HypA from Acidithiobacillus ferrooxidans is a maturation factor that helps deliver nickel to hydrogenases. The site considered here spans a hydrophobic patch between a helix and neighbouring strands, an acidic loop, and an adjoining strand surface bearing tryptophan and glutamine.

Target sequence: MHELSLCEGILQILEEQSRTQGFIQVHRVCLEIGALASVEPEALRFHFDVVTQGTLAEGSHLEIVTVPAQAWCLPCGEKVSVGQYFDACPQCGSRQLQVIAGEELRIQQLEVE

The binder is an antibody Fv, with its heavy chain (HC) and light chain (LC) each numbered sequentially. Residues marked HC or LC belong to the binder.

Starting design: VH: QVQLQESGPGLVKPSETLSLTCTVSGFYVLFNFWHWVRQAPGKGLEWLGVIRVGGITHYNTPFTSRLTISVDTSKNQFSLKLSSVTAADTAVYYCARLVSDDGEHWGQGTLVTVSS VL: EIVLTQSPDFQSVTPKEKVTITCRASQSVGRILHWYQQKPDQSPKLLIKHVNELESGIPSRFSGSGSGTDFTLTINSLEAEDAATYYCQQSGEYPYTFGQGTKLEIK

Modelled complex:
């Protein structure tokens, strides 16, 4: 129930933002998800629709953008983008990568009324 | 601006549970990785553990049976509980957001003394 | 667990001189090695991440080098304000570990 708990937390954030910013309805939530955050977008969308029924976010659209992770490629000596754990370096094909970013989430944008 | 602030009792009796809370502003606790680090007087830094997105935790080996790190999304806080404390647990405790793309942040630290 | 061993434990240094602190890892940490400064009664402050990436607001007299198991922090022209304890830290695998620290004092 990882995604269900995330959706419940997202709703709590939206409710707190409504109290501090003064909006009464949410129309769209744009969520950036790090490629390595271990979050399934379709499960998140499903639970979001369920969790938001009867709330200020009922009927809102959850837009998900996956952001590539960054890793050091040890043979290349450069930072590269990766989409999954155990990906190969897109430049040289090596699997000697050290992940340095891409495991976090961020609310990028809200459309409210 | 991201800010972290520790709170909790400065004195804990042996065998009881040490309980601290870190209040986070500028980031949502739900979306990030949150660490506890401690420093005994006159000693070096010791990493205790982390809570990651989705509530996944990793604890330093000596603490796996005594340490609990948790989040409270509604208060935007994360917490440390260390059970069965002894004088060896006397330290300054820091909450932190360690190395990431969005920078690194530490609380000011809070001294917890374990004494009868 | 990866043990980080710093050298020296302590160094007394004249202002304007070059300071070198080393950190040796018990096994490779690749490039996931960071350097911290801690002054008395303060929180640690990140100086350098990923071996040689200077953190925003840190003076350019600080630099880092190394890879794998052997790493170096360099202060090219020591200022009085640089008197502190310095730690290396790895975050390439759990548990995260710190070096034992290097205390710098001004002569």
């Amino acid at each position: 129930m990882h995604e269900l708990s995330l959706c419940e937390g997202i709703l709590q954030i939206l409710e707190e933002q409504s109290r501090t910013q003064g909006f009464i309805q949410v129309h769209r939530v744009c969520l950036e998800i790090g490629a390595l955050a271990s979050v399934e977008p379709e499960a998140l969308r499903f639970h979001f629709d369920v969790v938001t029924q009867g709330t200020l976010a009922e009927g809102s659209h959850l837009e998900i953008v996956t952001v590539p992770a960054q890793a050091w490629c040890l043979p290349c000596g450069e930072k590269v983008s990766v989409g999954q754990y155990f990906d190969a370096c897109p430049q040289c094909g090596s699997r000697q990568l050290q992940v340095i970013a891409g495991e976090e989430l961020r609310i990028q944008q809200l459309e409210v009324e | 601006q991201v800010q972290l602030q520790e709170s909790g009792p400065g004195l804990v009796k042996p065998s009881e549970t040490l309980s601290l809370t870190c209040t986070v502003s500028g980031f949502y606790v739900l979306f990030n990785f949150w660490h506890w680090v401690r420093q005994a007087p006159g000693k070096g830094l010791e990493w205790l553990g982390v809570i990651r997105v989705g509530g996944i935790t990793h604890y330093n080996t000596p603490f796996t049976s005594r340490l609990t790190i948790s989040v409270d999304t509604s208060k935007n806080q994360f917490s440390l509980k260390l059970s069965s404390v002894t004088a060896a647990d006397t330290a300054v405790y820091y909450c932190a957001r360690l190395v990431s793309d969005d920078g690194e942040h530490w609380g000011q630290g809070t001294l917890v003394t374990v004494s009868s | 667990e990866i043990v980080l061993t710093q050298s020296p434990d302590f160094q007394s240094v004249t202002p304007k001189e070059k300071v070198t602190i080393t950190c040796r890892a018990s096994q490779s940490v690749g490039r996931i090695l960071h350097w911290y400064q801690q002054k008395p009664d303060q929180s640690p402050k990140l100086l350098i991440k990923h071996v040689n990436e200077l953190e925003s607001g840190i003076p350019s007299r600080f630099s880092g080098s190394g890879s794998g198991t052997d790493f170096t922090l360099t202060i090219n022209s020591l200022e009085a304000e640089d008197a502190a304890t310095y730690y290396c830290q790895q975050s390439g695998e759990y548990p995260y570990t710190f070096g034992q620290g290097t205390k710098l004092e001004i002569k």

All structures and binding effects below come from computation, and none is an experimental observation. Each mutant is built from and compared with the current lead, which at first is the starting design.

## Mutant 1: HC Asn32Lys and Val53Tyr

The predicted affinity conferred by HC Asn32Lys and HC Val53Tyr falls far below that of the current lead. HC Asn32 originally grazes target Glu104, and HC Val53 rests against target Leu105. The mutant cannot be placed reliably, so its contacts are unknown. Tyrosine may be too bulky for the valine's space, but either swap could be responsible, and neither is kept.

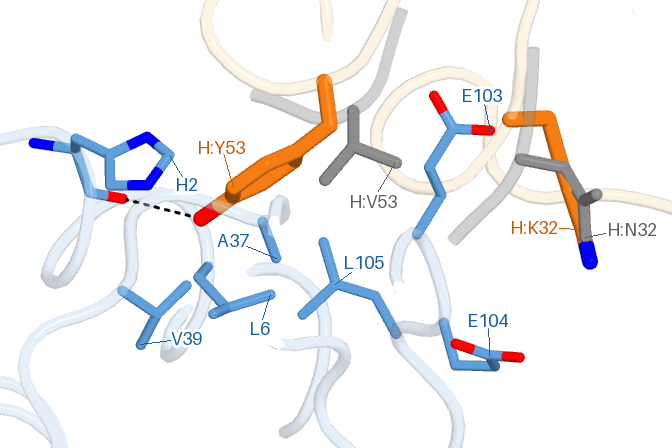
HC Asn32Lys and Val53Tyr, with old side chains in gray, new ones in orange, and target residues including Glu103, Glu104 and Leu105 in blue. In every panel, a dashed line is a polar contact in that particular model; a bond that most other predictions lack is treated as absent in the text.

## Mutant 2: HC Gly54His and Arg97His

Together, HC Gly54His and HC Arg97His are predicted to weaken binding greatly. In the lead, HC Gly54 brushes target His2, while HC Arg97 in CDR-H3 forms a salt bridge with target Glu104. No dependable binding mode emerges for the mutant. Histidine is shorter than arginine and mostly neutral, so loss of that bridge is a plausible cause, though the swaps are not separated. Both are dropped.

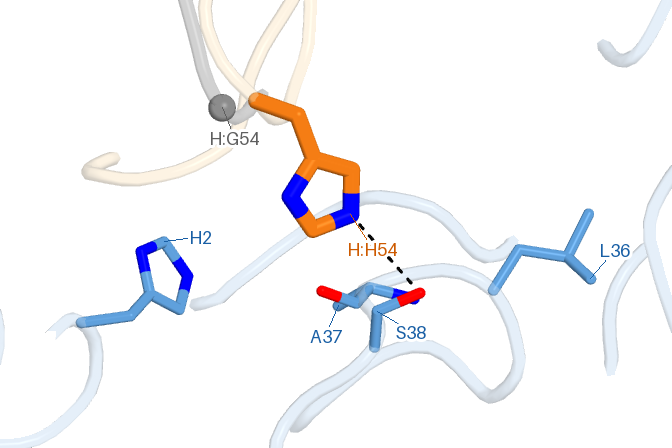
HC Gly54His, shown with target His2, Leu36, Ala37 and Ser38.

## Mutant 3: LC Gly30Ser

For LC Gly30Ser, the computed result is much weaker binding. This CDR-L1 glycine makes only marginal contact with target Gln98, and the mutant's placement is uncertain, so contacts do not explain the drop. The loop may need glycine's small size or its unusual backbone angles. Glycine stays.

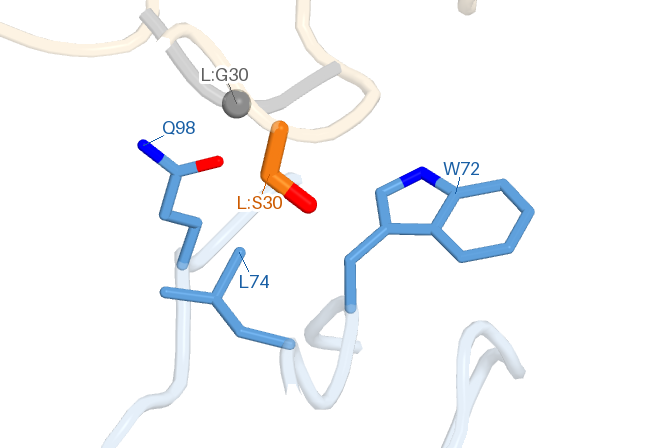
LC Gly30Ser, shown with target Trp72, Leu74 and Gln98.

## Mutant 4: LC Ile32Ala

With LC Ile32Ala, the complex is expected to form far less readily. The isoleucine lies against target Gln98, whereas the alanine mutant has no trustworthy modelled position. A lone methyl group probably leaves this part of the interface underfilled. The lead is unchanged.

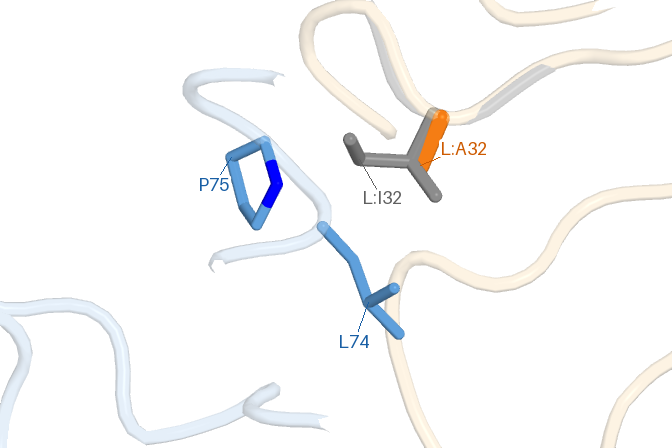
LC Ile32Ala, shown with target Leu74 and Pro75.

## Mutant 5: HC Phe33Lys

The predicted effect of HC Phe33Lys is stronger binding. In CDR-H1, phenylalanine presses an uncharged ring against target Glu103 and Glu104. Lysine instead makes a salt bridge with Glu103 and a backbone hydrogen bond with Glu104. A flexible, positive side chain appears to suit this acidic loop better, and the mutant becomes the current lead.

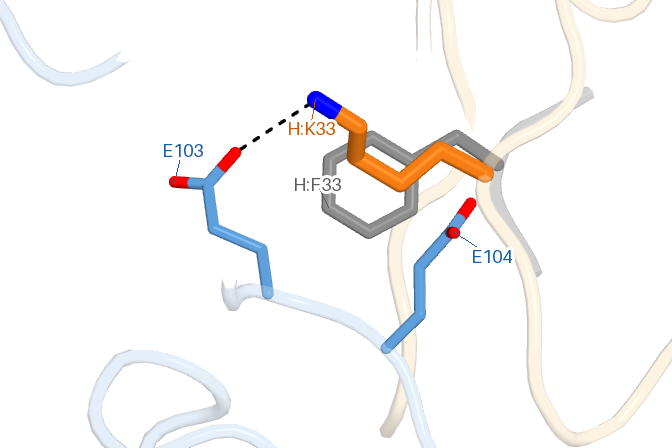
HC Phe33Lys, shown with target Glu103 and Glu104.

## Mutant 6: HC Val53Ala and LC Ile32Leu

Following HC Val53Ala and LC Ile32Leu, modelled binding is reduced. LC Leu32 preserves the contact with target Gln98, but HC Ala53 scarcely reaches target Leu105, which valine covered. HC Phe31 also loses its packing against target Ile10 and Leu31 and its backbone hydrogen bond with Leu105. New hydrogen bonds from HC Arg52 to target Leu36 and Ser38 apparently cannot make up for the looser hydrophobic patch. The pair is not adopted.

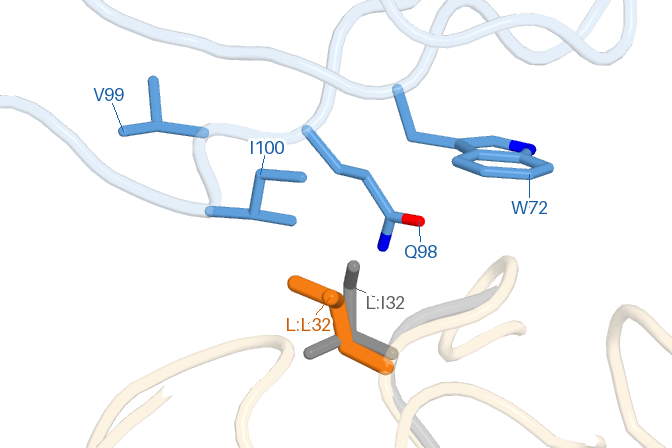
LC Ile32Leu, shown with target Trp72, Gln98, Val99 and Ile100.

## Mutant 7: HC Asn32Gln

The computed affinity with HC Asn32Gln roughly equals that of the current lead. Here the asparagine touches target Glu104 and hydrogen bonds to it. The longer glutamine stays in contact but bonds to the backbone of target Leu105 instead. Trading one hydrogen bond for another, with mixed gains and losses elsewhere, seems to balance out. Asparagine is retained.

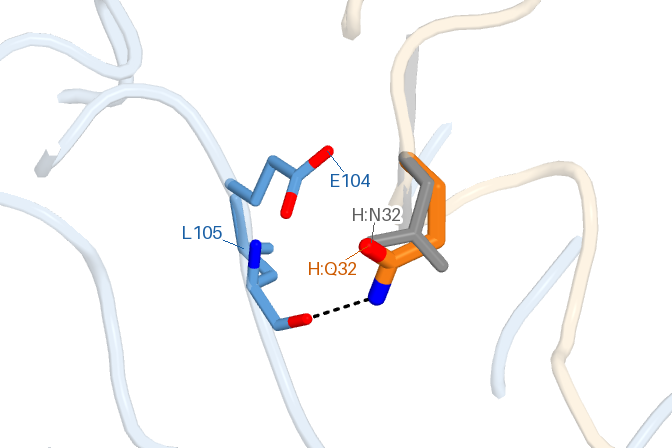
HC Asn32Gln, shown with target Glu104 and Leu105.

## Mutant 8: HC Gly54Trp

HC Gly54Trp leaves predicted binding essentially unchanged. Where glycine only skims target His2, tryptophan spreads across His2, Glu3, Leu6 and Val39 and hydrogen bonds to the backbone of target Ala37. The contacts alone do not explain the lack of gain; perhaps stripping water from polar groups offsets the added packing. The swap is not kept.

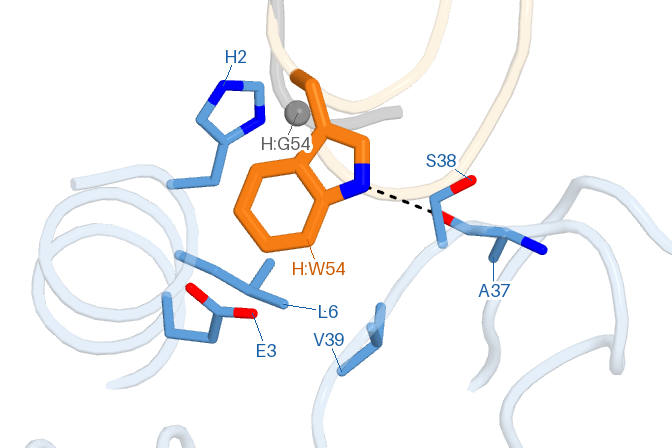
HC Gly54Trp, shown with target His2, Glu3, Leu6, Ala37 and Val39.

## Mutant 9: HC Leu30Ile

For HC Leu30Ile, computed binding is about the same. Leucine sits on the target helix at Leu6, Gly9 and Ile10. Isoleucine keeps these contacts and adds target Ile13, while HC Phe31 loses touch with target Arg106. The helix face seems to accept either hydrophobic shape, and leucine stays.

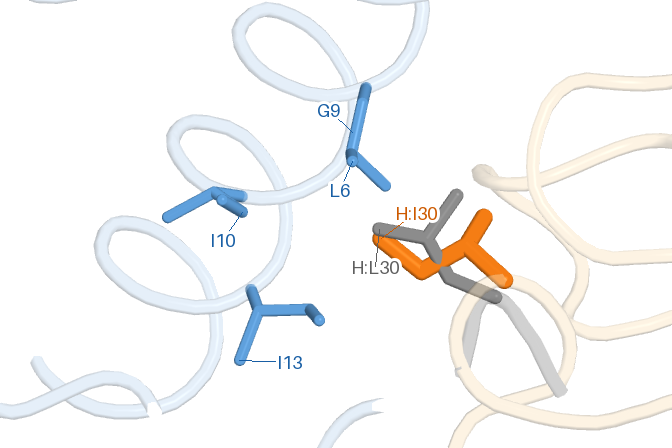
HC Leu30Ile, shown with target Leu6, Gly9, Ile10 and Ile13.

## Mutant 10: LC Arg31Glu

With LC Arg31Glu, the complex is predicted to form much less readily. Arginine lies against target Trp72 and has a backbone hydrogen bond with target Gln98. Glutamate keeps the first contact but loses the second. Across the interface, HC Phe31 also loses contact with target Ile10, Leu31 and Arg106, suggesting that the shorter, oppositely charged side chain alters how the whole Fv sits. The swap is discarded.

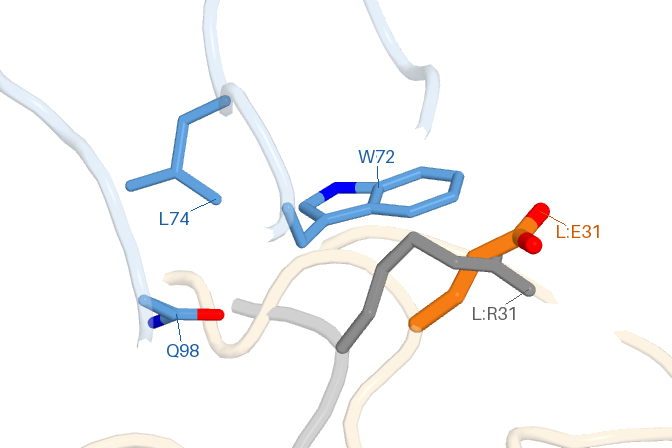
LC Arg31Glu, shown with target Trp72, Leu74 and Gln98.

## Mutant 11: LC Ile32Leu

The expected effect of LC Ile32Leu alone is stronger binding. Both isomers rest against target Gln98, so the contacts offer no clear reason, although moving the branch point away from the backbone may improve the fit. This mutant becomes the current lead, retaining HC Lys33. It also implicates HC Val53Ala in the decline of mutant 6, showing how a helpful swap can be masked by its partner.

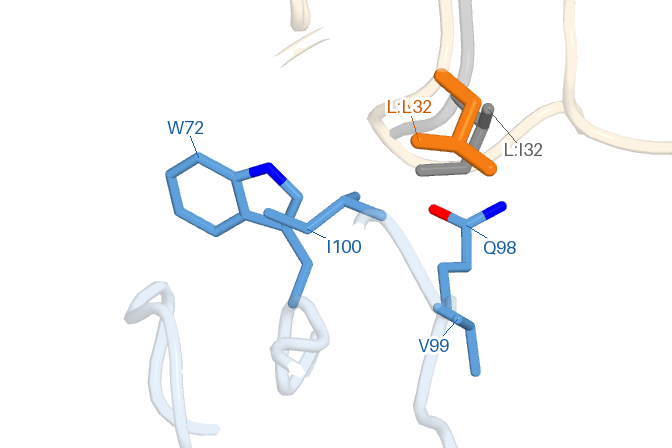
LC Ile32Leu, shown with target Trp72, Gln98, Val99 and Ile100.

## Mutant 12: HC Arg52Lys and Asp101Glu

Following HC Arg52Lys and HC Asp101Glu, predicted binding is enhanced. HC Lys52 keeps the salt bridge with target Glu103 but gives up arginine's hydrogen bond to target Tyr85. HC Glu101 contacts target Ala101, as aspartate did, and HC Lys33 gains packing against target Glu103. Both swaps conserve charge, so the benefit may come from adjusted reach, though neither can be credited alone. Both enter the current lead.

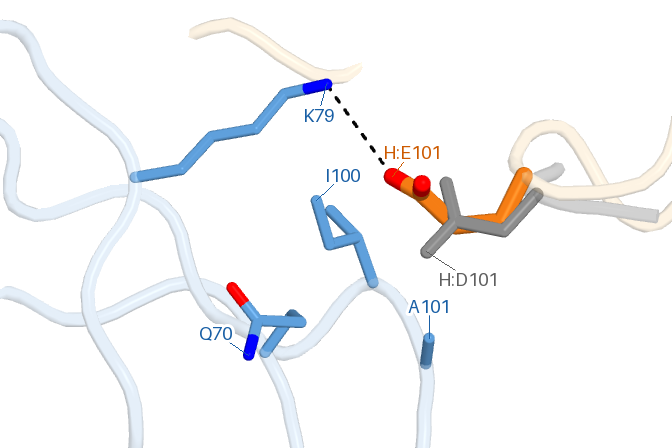
HC Asp101Glu, shown with target Gln70, Lys79, Ile100 and Ala101.

## Mutant 13: LC Leu32His

The modelled affinity with LC Leu32His trails that of the current lead by a wide margin. Leucine nestles against target Gln98, while the histidine mutant yields no reliable arrangement of the complex. Taken with the alanine and isoleucine results, this suggests a need for a sizeable aliphatic side chain that a flat, polar ring cannot meet. Leucine remains.

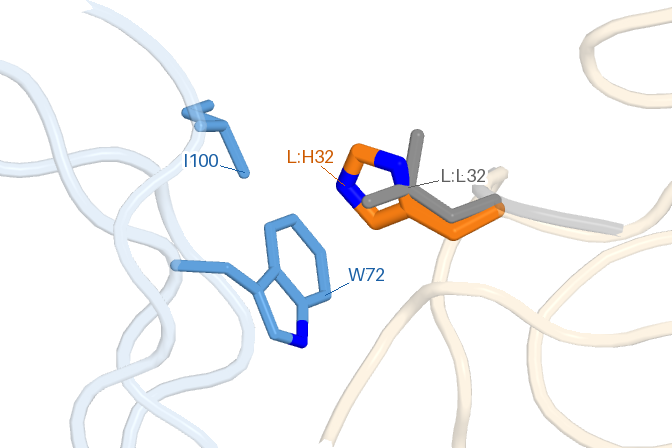
LC Leu32His, shown with target Trp72 and Ile100.

## Mutant 14: HC Glu101Asp and LC Glu53Thr

Combining HC Glu101Asp with LC Glu53Thr weakens predicted binding. The shorter HC Asp101 now hardly reaches target Ala101. In CDR-L2, threonine forfeits the glutamate's salt bridge with target Lys79 and finds no lasting contact of its own. HC Leu30 and HC Thr73 also lose some packing on the target helix. Either swap may contribute, and both glutamates stay.

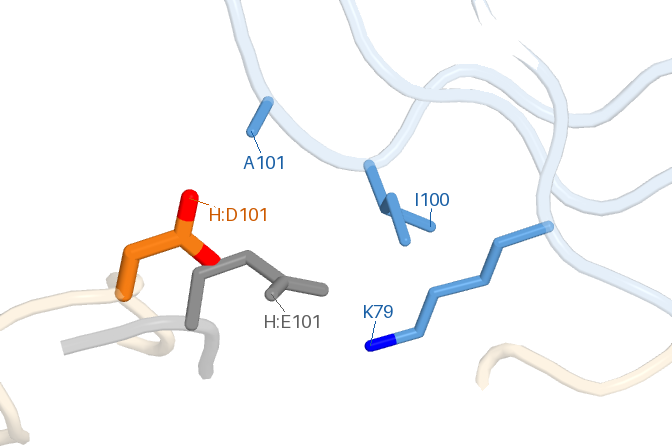
HC Glu101Asp, shown with target Lys79, Ile100 and Ala101.

## Mutant 15: HC Asn32Trp and LC Arg31Trp

For HC Asn32Trp with LC Arg31Trp, the computed result is far weaker binding. Locally, little changes: HC Trp32 still meets target Glu104, and LC Trp31 keeps the contacts with target Trp72, Leu74 and Gln98 while adding Gly77. The losses lie elsewhere, as HC Leu30, Phe31 and Lys33 give up packing against target Ile13, Leu31 and Glu103, respectively. One or both bulky rings may unsettle CDR-H1. Neither swap is kept.

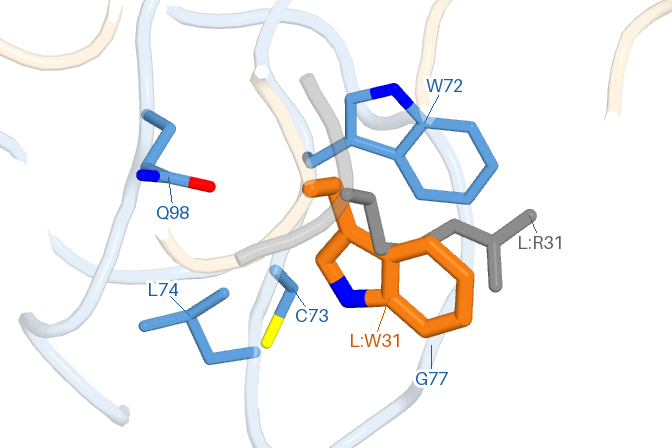
LC Arg31Trp, shown with target Trp72, Leu74, Gly77 and Gln98.

## What HypA wants from a binder

The best design overall is mutant 12, which carries HC Phe33Lys, HC Arg52Lys, HC Asp101Glu and LC Ile32Leu. It is predicted to bind far better than the starting design, and its interface is modelled with confidence.

Final design: VH: QVQLQESGPGLVKPSETLSLTCTVSGFYVLFNKWHWVRQAPGKGLEWLGVIKVGGITHYNTPFTSRLTISVDTSKNQFSLKLSSVTAADTAVYYCARLVSEDGEHWGQGTLVTVSS VL: EIVLTQSPDFQSVTPKEKVTITCRASQSVGRLLHWYQQKPDQSPKLLIKHVNELESGIPSRFSGSGSGTDFTLTINSLEAEDAATYYCQQSGEYPYTFGQGTKLEIK

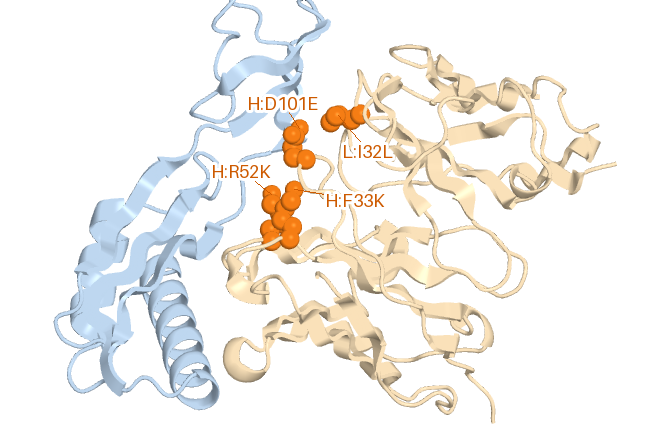
The whole final complex, with the target in pale blue, the binder in pale orange, and side chains that differ from the start as orange spheres.

The predictions favor hydrophobic side chains over the target's helix and neighbouring strands. HC Tyr28 and either leucine or isoleucine at HC 30 cover the helix, HC Phe31 reaches target Ile10, Ile13, Leu31, Leu105 and Ile107, and HC Val53 covers Leu105. At the acidic loop they favor positive charge, with HC Lys33 and HC Lys52 pairing with target Glu103, and HC Arg97 with target Glu104.

Around target Trp72 and Gln98, the preferred residues are glycine at LC 30, arginine at LC 31 and leucine at LC 32. Glutamates at HC 101 and LC 53, facing target Ala101 and Lys79, are also favored, although the evidence comes only from paired swaps.

The predictions argue against serine at LC 30, an acidic residue at LC 31, a small or polar residue at LC 32, and trimming HC Val53. Added bulk brings no predicted gain at HC 54 and is costly at HC 32 and LC 31 together. They favor matching charge and refining shape while keeping HC Phe31 seated in its hydrophobic patch.